# Side-chain substitutions in a minibinder for a Planctomycetota protein

The target is the carboxypeptidase regulatory-like domain-containing protein from a Planctomycetota bacterium.

Target sequence: MTASRFPAALLVGLVAFAGCNARTGSISGTVTVDGVPIGNGSVTIVGAQGTPASASIVAGEYRVEKVPIGPARIAVRSLPPPSMMAPPPKPGSGDGPATVPPTFEPLPDRYLTPEQSGLSLEVVAGEQQHDITVTAK

Starting binder sequence: GNDEDDEDYYEAWFDRMERLMEKFFDKYEKARAEFAANGGEPSESHYDAMRQYMQTFMQMQRNFREARAEYRAQQ

Co-folded model of the target and the binder:
């Protein structure tokens, strides 16, 4: 009867998995809905390890850092800008005419999760540009 | 003032904000329901979506309540 005692010792030694940190990439680019920049929102990138990395969309641009290299999927959310959520000016407080508040439509539900969005990329080490295009339908 | 256009403007803003808050509460509820229906380990993307929609809804709700209270105090 042969006892295989090597695996147990190797498993203890492999607790040094901390030394196996995956290389990462940084992804930046634009986000548009039907060709129009998303002014406020978020991008979430989820790689094979399942840990999400997120960044805000500001003026149609985003940058997500420290994403593990390899295949990844993307979720995108459009959010109301802070100016849309601000209370209206008090009557008589008086800087210029009150504007009609902008309307806002969230993106279709499929973009909420990386698994349903249809958006993906291959993350490489270092800096990478990736523009995200979504549709309102 | 005596400007009916100002009252129409504020009432339109309140109506739009109520509709927007309902849209984001719906998004939150849908994300939460999908999370609960998965049965096993939660998806990180579902948790992230729930958090973002809840935070957005709460900010809108605070702003709406503050504006409505100020508007009513001026009536």
């Amino acid at each position: 009867m042969t006892a295989s005692r090597f695996p147990a010792a190797l498993l203890v030694g492999l607790v040094a998995f901390a030394g196996c940190n995956a290389r990462t990439g940084s992804i930046s680019g634009t986000v548009t809905v039907d060709g129009v920049p998303i002014g406020n929102g978020s991008v979430t990138i989820v790689g094979a390890q399942g840990t999400p990395a997120s960044a805000s969309i500001v003026a149609g641009e985003y940058r997500v850092e420290k994403v593990p290299i390899g295949p990844a999927r993307i979720a995108v959310r459009s959010l109301p800008p802070p100016s849309m959520m601000a209370p209206p000016p008090k009557p008589g407080s008086g800087d210029g005419p009150a504007t009609v508040p902008p309307t806002f439509e969230p993106l279709p539900d499929r973009y909420l999760t990386p698994e349903q969005s249809g958006l993906s990329l291959e993350v490489v080490a270092g800096e990478q540009q990736h523009d995200i295009t979504v549709t309102a339908k | 003032g005596n400007d009916e256009d100002d009252e129409d403007y504020y009432e339109a803003w309140f109506d739009r904000m109520e509709r927007l808050m309902e849209k984001f509460f719906d998004k939150y509820e849908k994300a939460r329901a999908e999370f609960a229906a998965n049965g096993g380990e939660p998806s990180e993307s579902h948790y992230d979506a729930m958090r973002q929609y809840m935070q957005t809804f709460m900010q809108m709700q605070r702003n709406f309540r503050e504006a409505r209270a100020e508007y009513r105090a001026q009536q």

All structures and binding effects described here are computed predictions, not laboratory measurements.

## T56V

The T56V mutant scores level with the starting design, which remains the current lead. In the binder's second helix, T56 rests against target P80, and valine does the same. The two side chains are similar in size and branching, so the contact seems indifferent to the hydroxyl group.

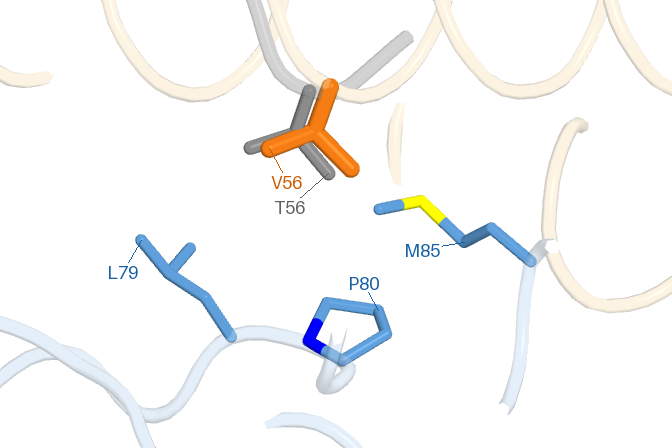
T56V near target L79, P80 and M85, with the old side chain in gray, the new one in orange and target residues in blue. Only one of the repeated predictions is pictured each time, with dashes for its possible hydrogen bonds; only those that persist from model to model count as bonds in the text.

## D48W

D48W leaves predicted affinity essentially unchanged and is not kept. In the second helix, D48 hydrogen-bonds to target T44 and forms a salt bridge with target R77. Tryptophan gives up both and only grazes target P52. Those polar contacts may be worth little, perhaps because water competes for the same groups.

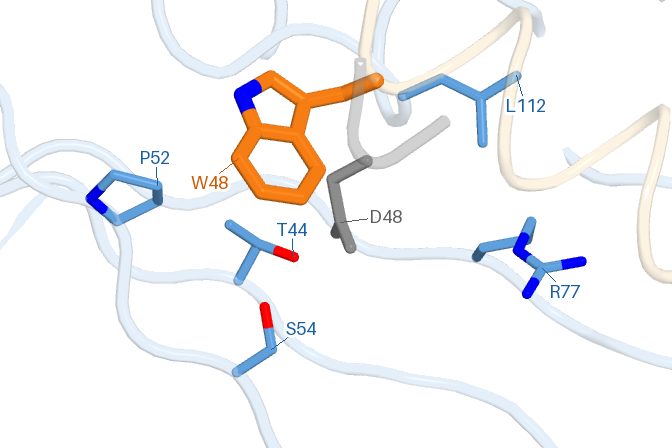
D48W with target T44, P52, S54, R77 and L112.

## K27E

Reversing a charge in the first helix with K27E makes no clear difference to the score, and the current lead stands. K27 lies against target P106, hydrogen-bonds to the L107 backbone and pairs with D109. Glutamate instead touches target L112 and puts a negative charge near D109. The binder also shifts, and its D6 gains a salt bridge with target K90, so the new pose may mask a local cost.

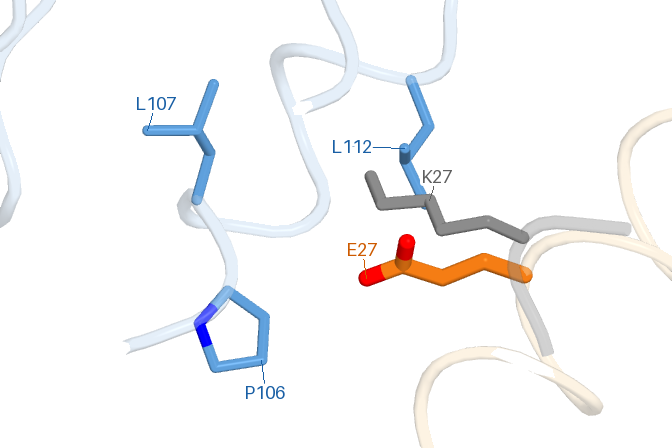
K27E with target P106, L107 and L112, the old binder overlaid on the new pose.

## A31L and Q52E

Together, A31L and Q52E are expected to enhance affinity, and this mutant becomes the current lead. In the first helix, A31 has no stable contact, whereas the longer leucine reaches target L112. In the second, E52 retains the glutamine's hydrogen bond to target S42 and its contact with R77, while adding a salt bridge to R77 and packing against L79. Both the hydrophobic contact and the charge pair are plausible contributors, but this mutant cannot separate them.

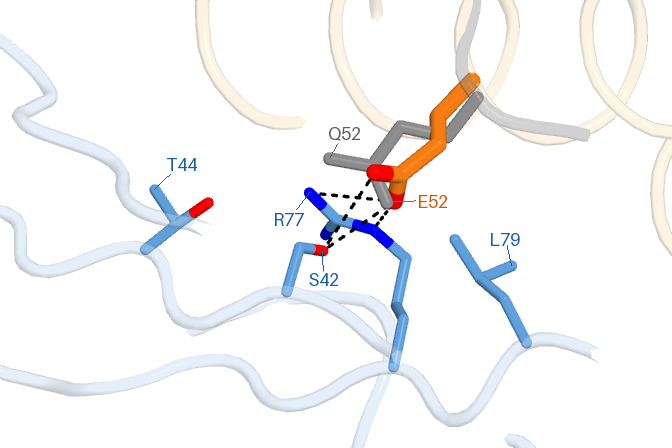
Q52E with target S42, T44, R77 and L79.

## E52R

The E52R mutant scores below the current lead and is dropped. Arginine still lies against target R77, but the salt bridge gives way to neighboring positive charges, and the glutamate's contacts with target S42 and L79 disappear. This suggests that charge complementarity matters at binder position 52.

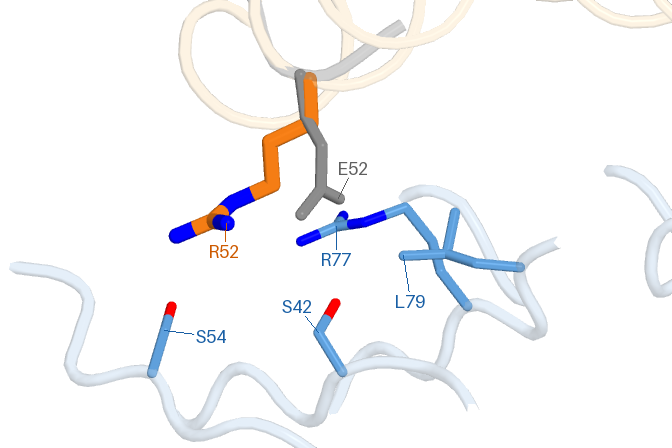
E52R with target S42, S54, R77 and L79.

## E44A and E52N

Combining E44A with E52N is expected to reduce affinity, so neither is retained. Near the start of the second helix, E44 leans on target P52, while alanine only brushes G50 and P52. The short, neutral N52 still touches target R77 but loses the salt bridge, the S42 hydrogen bond and the L79 contact. The result fits a preference for glutamate at 52, although E44A may share the cost.

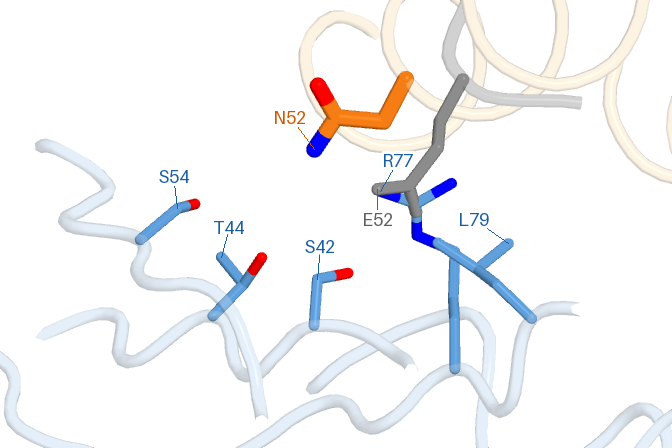
E52N with target S42, T44, S54, R77 and L79.

## Y53P

Y53P scores far below the current lead and is discarded. Binder Y53 sits against target R77 and L112, but with proline the complex cannot be placed reliably, so there are no new contacts to compare. Proline lacks the backbone NH needed for helical hydrogen bonding and probably distorts the second helix.

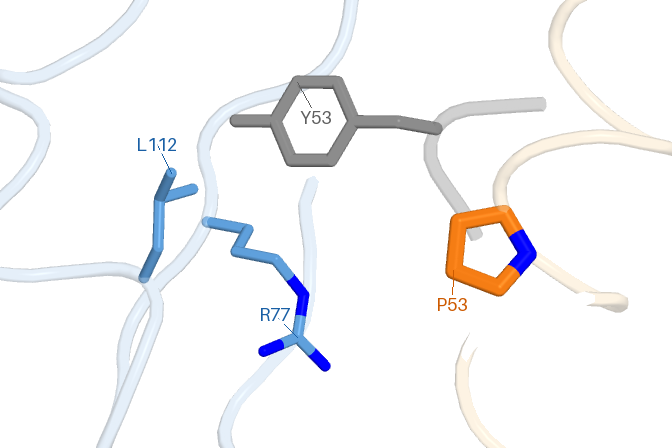
Y53P with target R77 and L112, the mutant overlaid on the earlier design's pose.

## D48M

With D48M, the design scores above the current lead and replaces it. In that lead, D48 no longer holds its original polar contacts and merely skims target P52. Methionine settles against the proline ring, and a flexible nonpolar chain may fit there more readily than aspartate or the rigid tryptophan, though the latter was tried in an earlier design. Contacts also rearrange around binder Y9, Y10 and A12, so the benefit may not be wholly local.

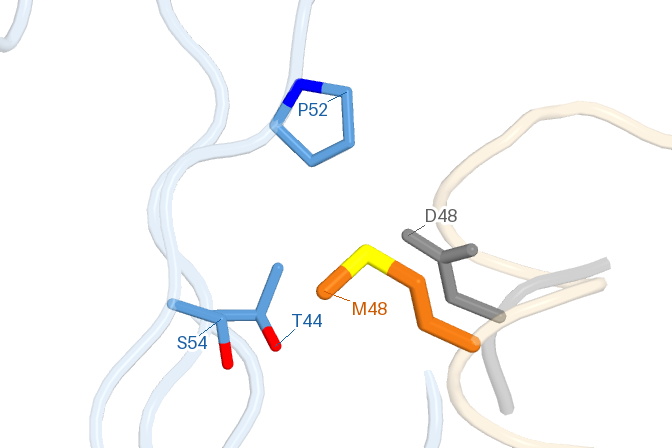
D48M with target T44, P52 and S54.

## E22D

The score is effectively unmoved by E22D, which is not adopted. Neither glutamate nor aspartate at this first-helix position makes a lasting contact with the target. The substitution shortens the side chain and preserves its charge, so a neutral result is unsurprising.

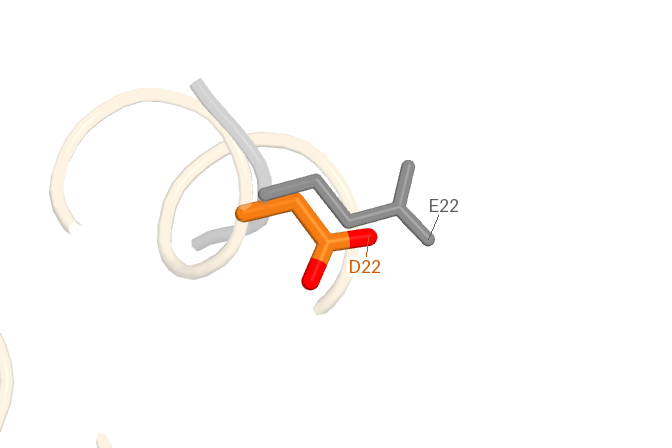
E22D, with no target residue near enough to show.

## L20Y

A reduction in affinity is expected from L20Y, and leucine stays. From the first helix, L20 nestles against target P80 and F104. Tyrosine keeps F104 but trades P80 for M84 and T103, while binder Y9 loses contact with target P97, T99 and V100. The larger, more polar ring may fit this hydrophobic patch less well and disturb packing along the helix.

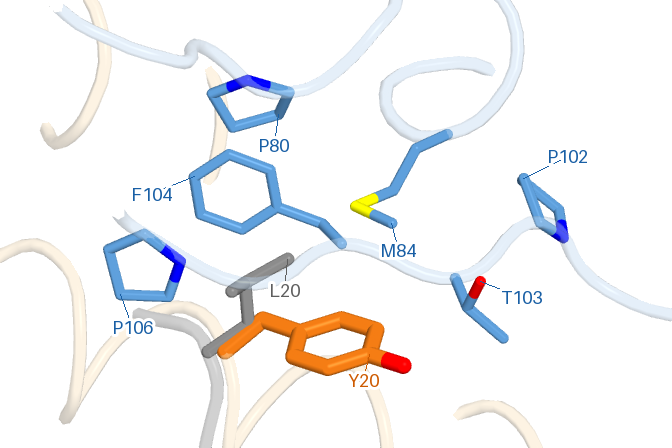
L20Y with target P80, M84, P102, T103, F104 and P106.

## R16T and K27E

The mutant carrying R16T and K27E scores below the current lead and is set aside. In the first helix, R16 runs along target P101, P102 and T103 and hydrogen-bonds to the P102 backbone, none of which threonine maintains. E27 still touches target P106 but loses L112 and the L107 hydrogen bond, and places like charge beside D109. Either substitution could be costly. K27E alone is neutral in the starting design, but with a shifted pose, so that comparison does not settle it.

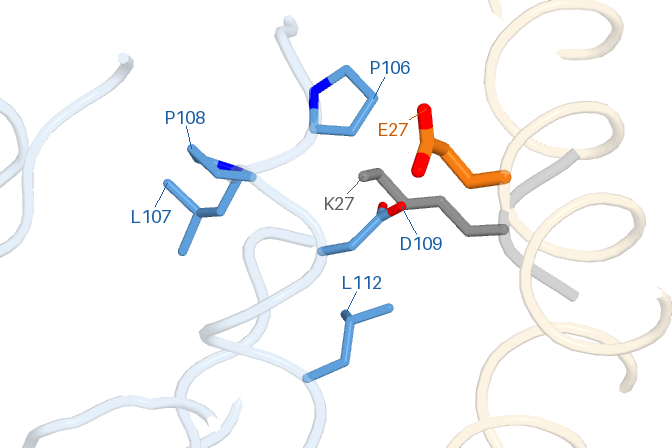
K27E with target P106, L107, P108, D109 and L112.

## H46L and E70Y

Pairing H46L with E70Y in the second helix has no evident effect on predicted affinity, and the current lead is retained. H46 rests on target T113, which leucine hardly reaches. Tyrosine at 70 stays against target K90 but cannot form the glutamate's salt bridge. These contacts may be dispensable, or offset by new ones such as binder M17 against target M85.

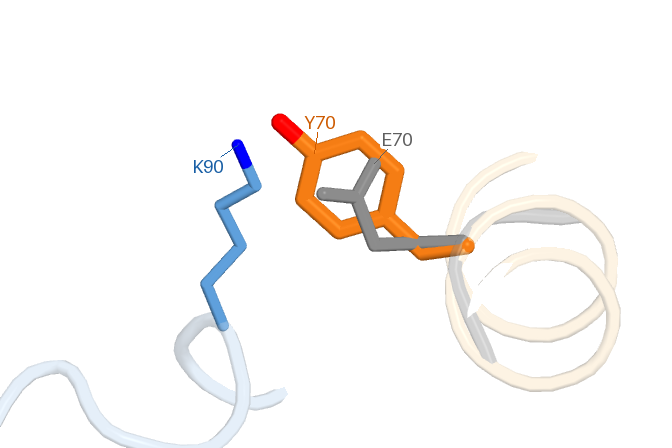
E70Y beside target K90.

## Y53L

Y53L is expected to enhance affinity and is carried forward. Tyrosine touches both target R77 and L112, while leucine keeps only L112. A compact aliphatic side chain may match that hydrophobic partner better, and leucine, unlike proline, favors a helix. Binder Y9, Y10 and W13 also change their contacts with the target, so the local packing may be only part of the explanation.

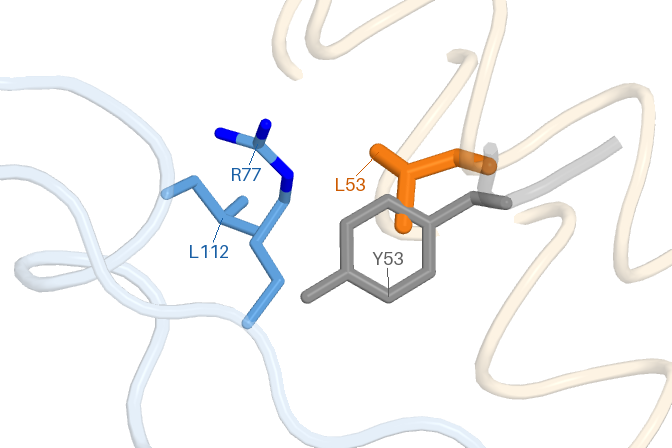
Y53L with target R77 and L112.

## W13Y

The W13Y mutant scores on a par with the current lead, and tryptophan is retained. In the first helix, W13 spreads across target M84, A86, P87 and P88, whereas tyrosine meets P88 and P101. Aromatic faces pack well against proline, which may be why either ring serves.

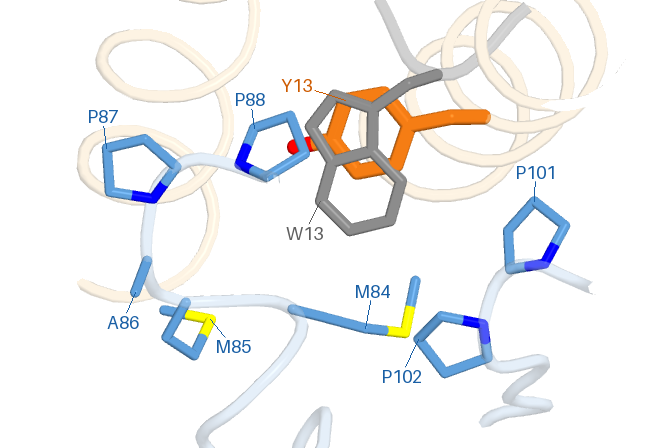
W13Y with target M84, M85, A86, P87, P88, P101 and P102.

## E34S

Predicted affinity holds steady with E34S, and the substitution is not taken up. E34, late in the first helix, has only a glancing contact with target Q116, and serine has no persistent partner. The position appears to contribute little to the interface.

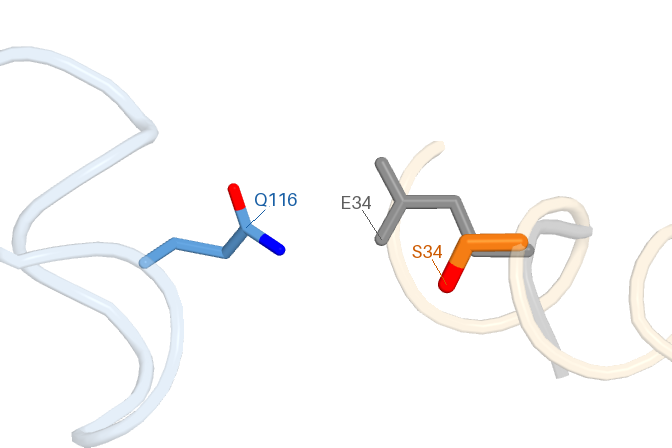
E34S near target Q116.

## P42V

P42V scores above the current lead and takes its place. This position lies in the loop between the binder's helices, and neither residue makes a stable target contact. Binder M60 gains contact with target P80 while binder H46 loses target T113, but these changes do not clearly explain the result. Releasing proline's backbone constraint may let the helices settle differently.

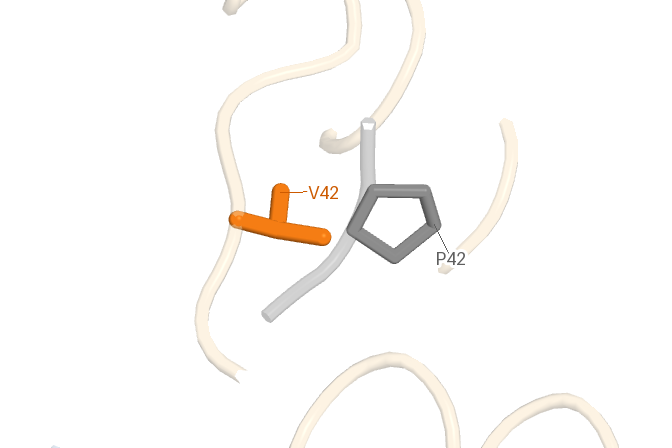
P42V, with no target residue within drawing distance.

## L31F

Enlarging the side chain with L31F is expected to reduce affinity, so the current lead is unchanged. Phenylalanine keeps the leucine's contact with target L112 and adds T113. However, binder E52 loses its hold on target S42 and L79, and binder K30 no longer packs against target D109. The ring may be too bulky, gaining a local contact at the expense of others.

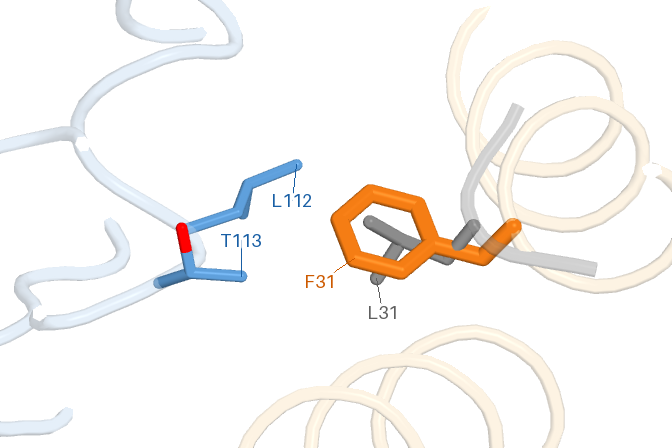
L31F with target L112 and T113.

## M60L

M60L scores much the same as the current lead and is not kept. In the second helix, methionine and leucine both lie against target P80 and M85, suggesting that either medium-sized nonpolar side chain is adequate. Contacts around the start of the first helix rearrange without a net effect.

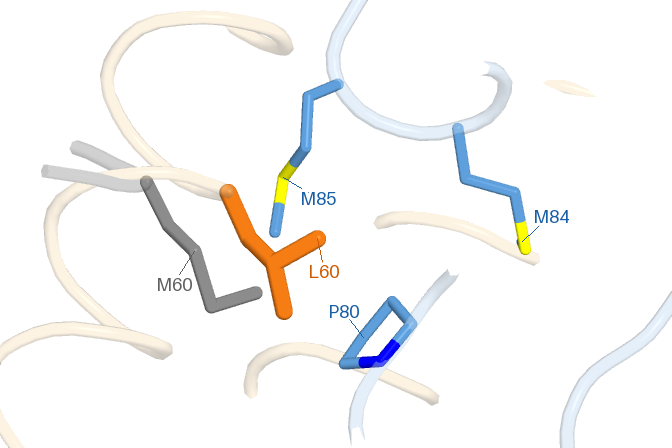
M60L with target P80, M84 and M85.

## The final design

The best design overall is the P42V mutant, which also carries A31L, D48M, Q52E and Y53L. It scores far above the starting design, and its interface is predicted with confidence.

Final binder sequence: GNDEDDEDYYEAWFDRMERLMEKFFDKYEKLRAEFAANGGEVSESHYMAMRELMQTFMQMQRNFREARAEYRAQQ

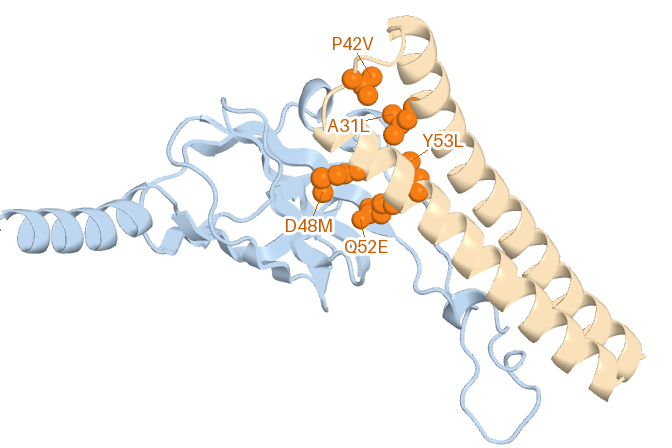
The final complex, with the target in pale blue, the binder in pale orange and side chains that differ from the start as orange spheres.

## What the predictions favor

The predictions favor a largely nonpolar binder face with well-placed charges. Binder L31 and L53 share target L112, L20 and F24 cover target P80, F104 and P106, and M48 meets target P52. Leucine is preferred to a larger aromatic at 20, 31 and 53, while methionine and leucine serve equally at 60.

Aromatic binder residues Y9, Y10 and W13 line the target's proline-rich stretch around P87 to P91, with tyrosine also tolerated at 13. Binder M17, M60 and F64 gather around target M85. Of these positions, only 13 and 60 are varied, so the others' roles rest on modelled contacts alone.

The best-supported charge preference is glutamate at binder position 52, facing target R77 and S42. Binder K23 pairs with target E105, and K27 and K30 with target D109, although the need for these lysines is less certain. Valine is favored over proline at binder loop position 42, apparently through an indirect effect, while the substitutions tried at 22, 34 and 56 make little difference.

The predictions argue against a positive charge at 52, added bulk at 20 or 31, and combining R16T with K27E or E44A with E52N. Above all, they disfavor proline at position 53 within the second helix.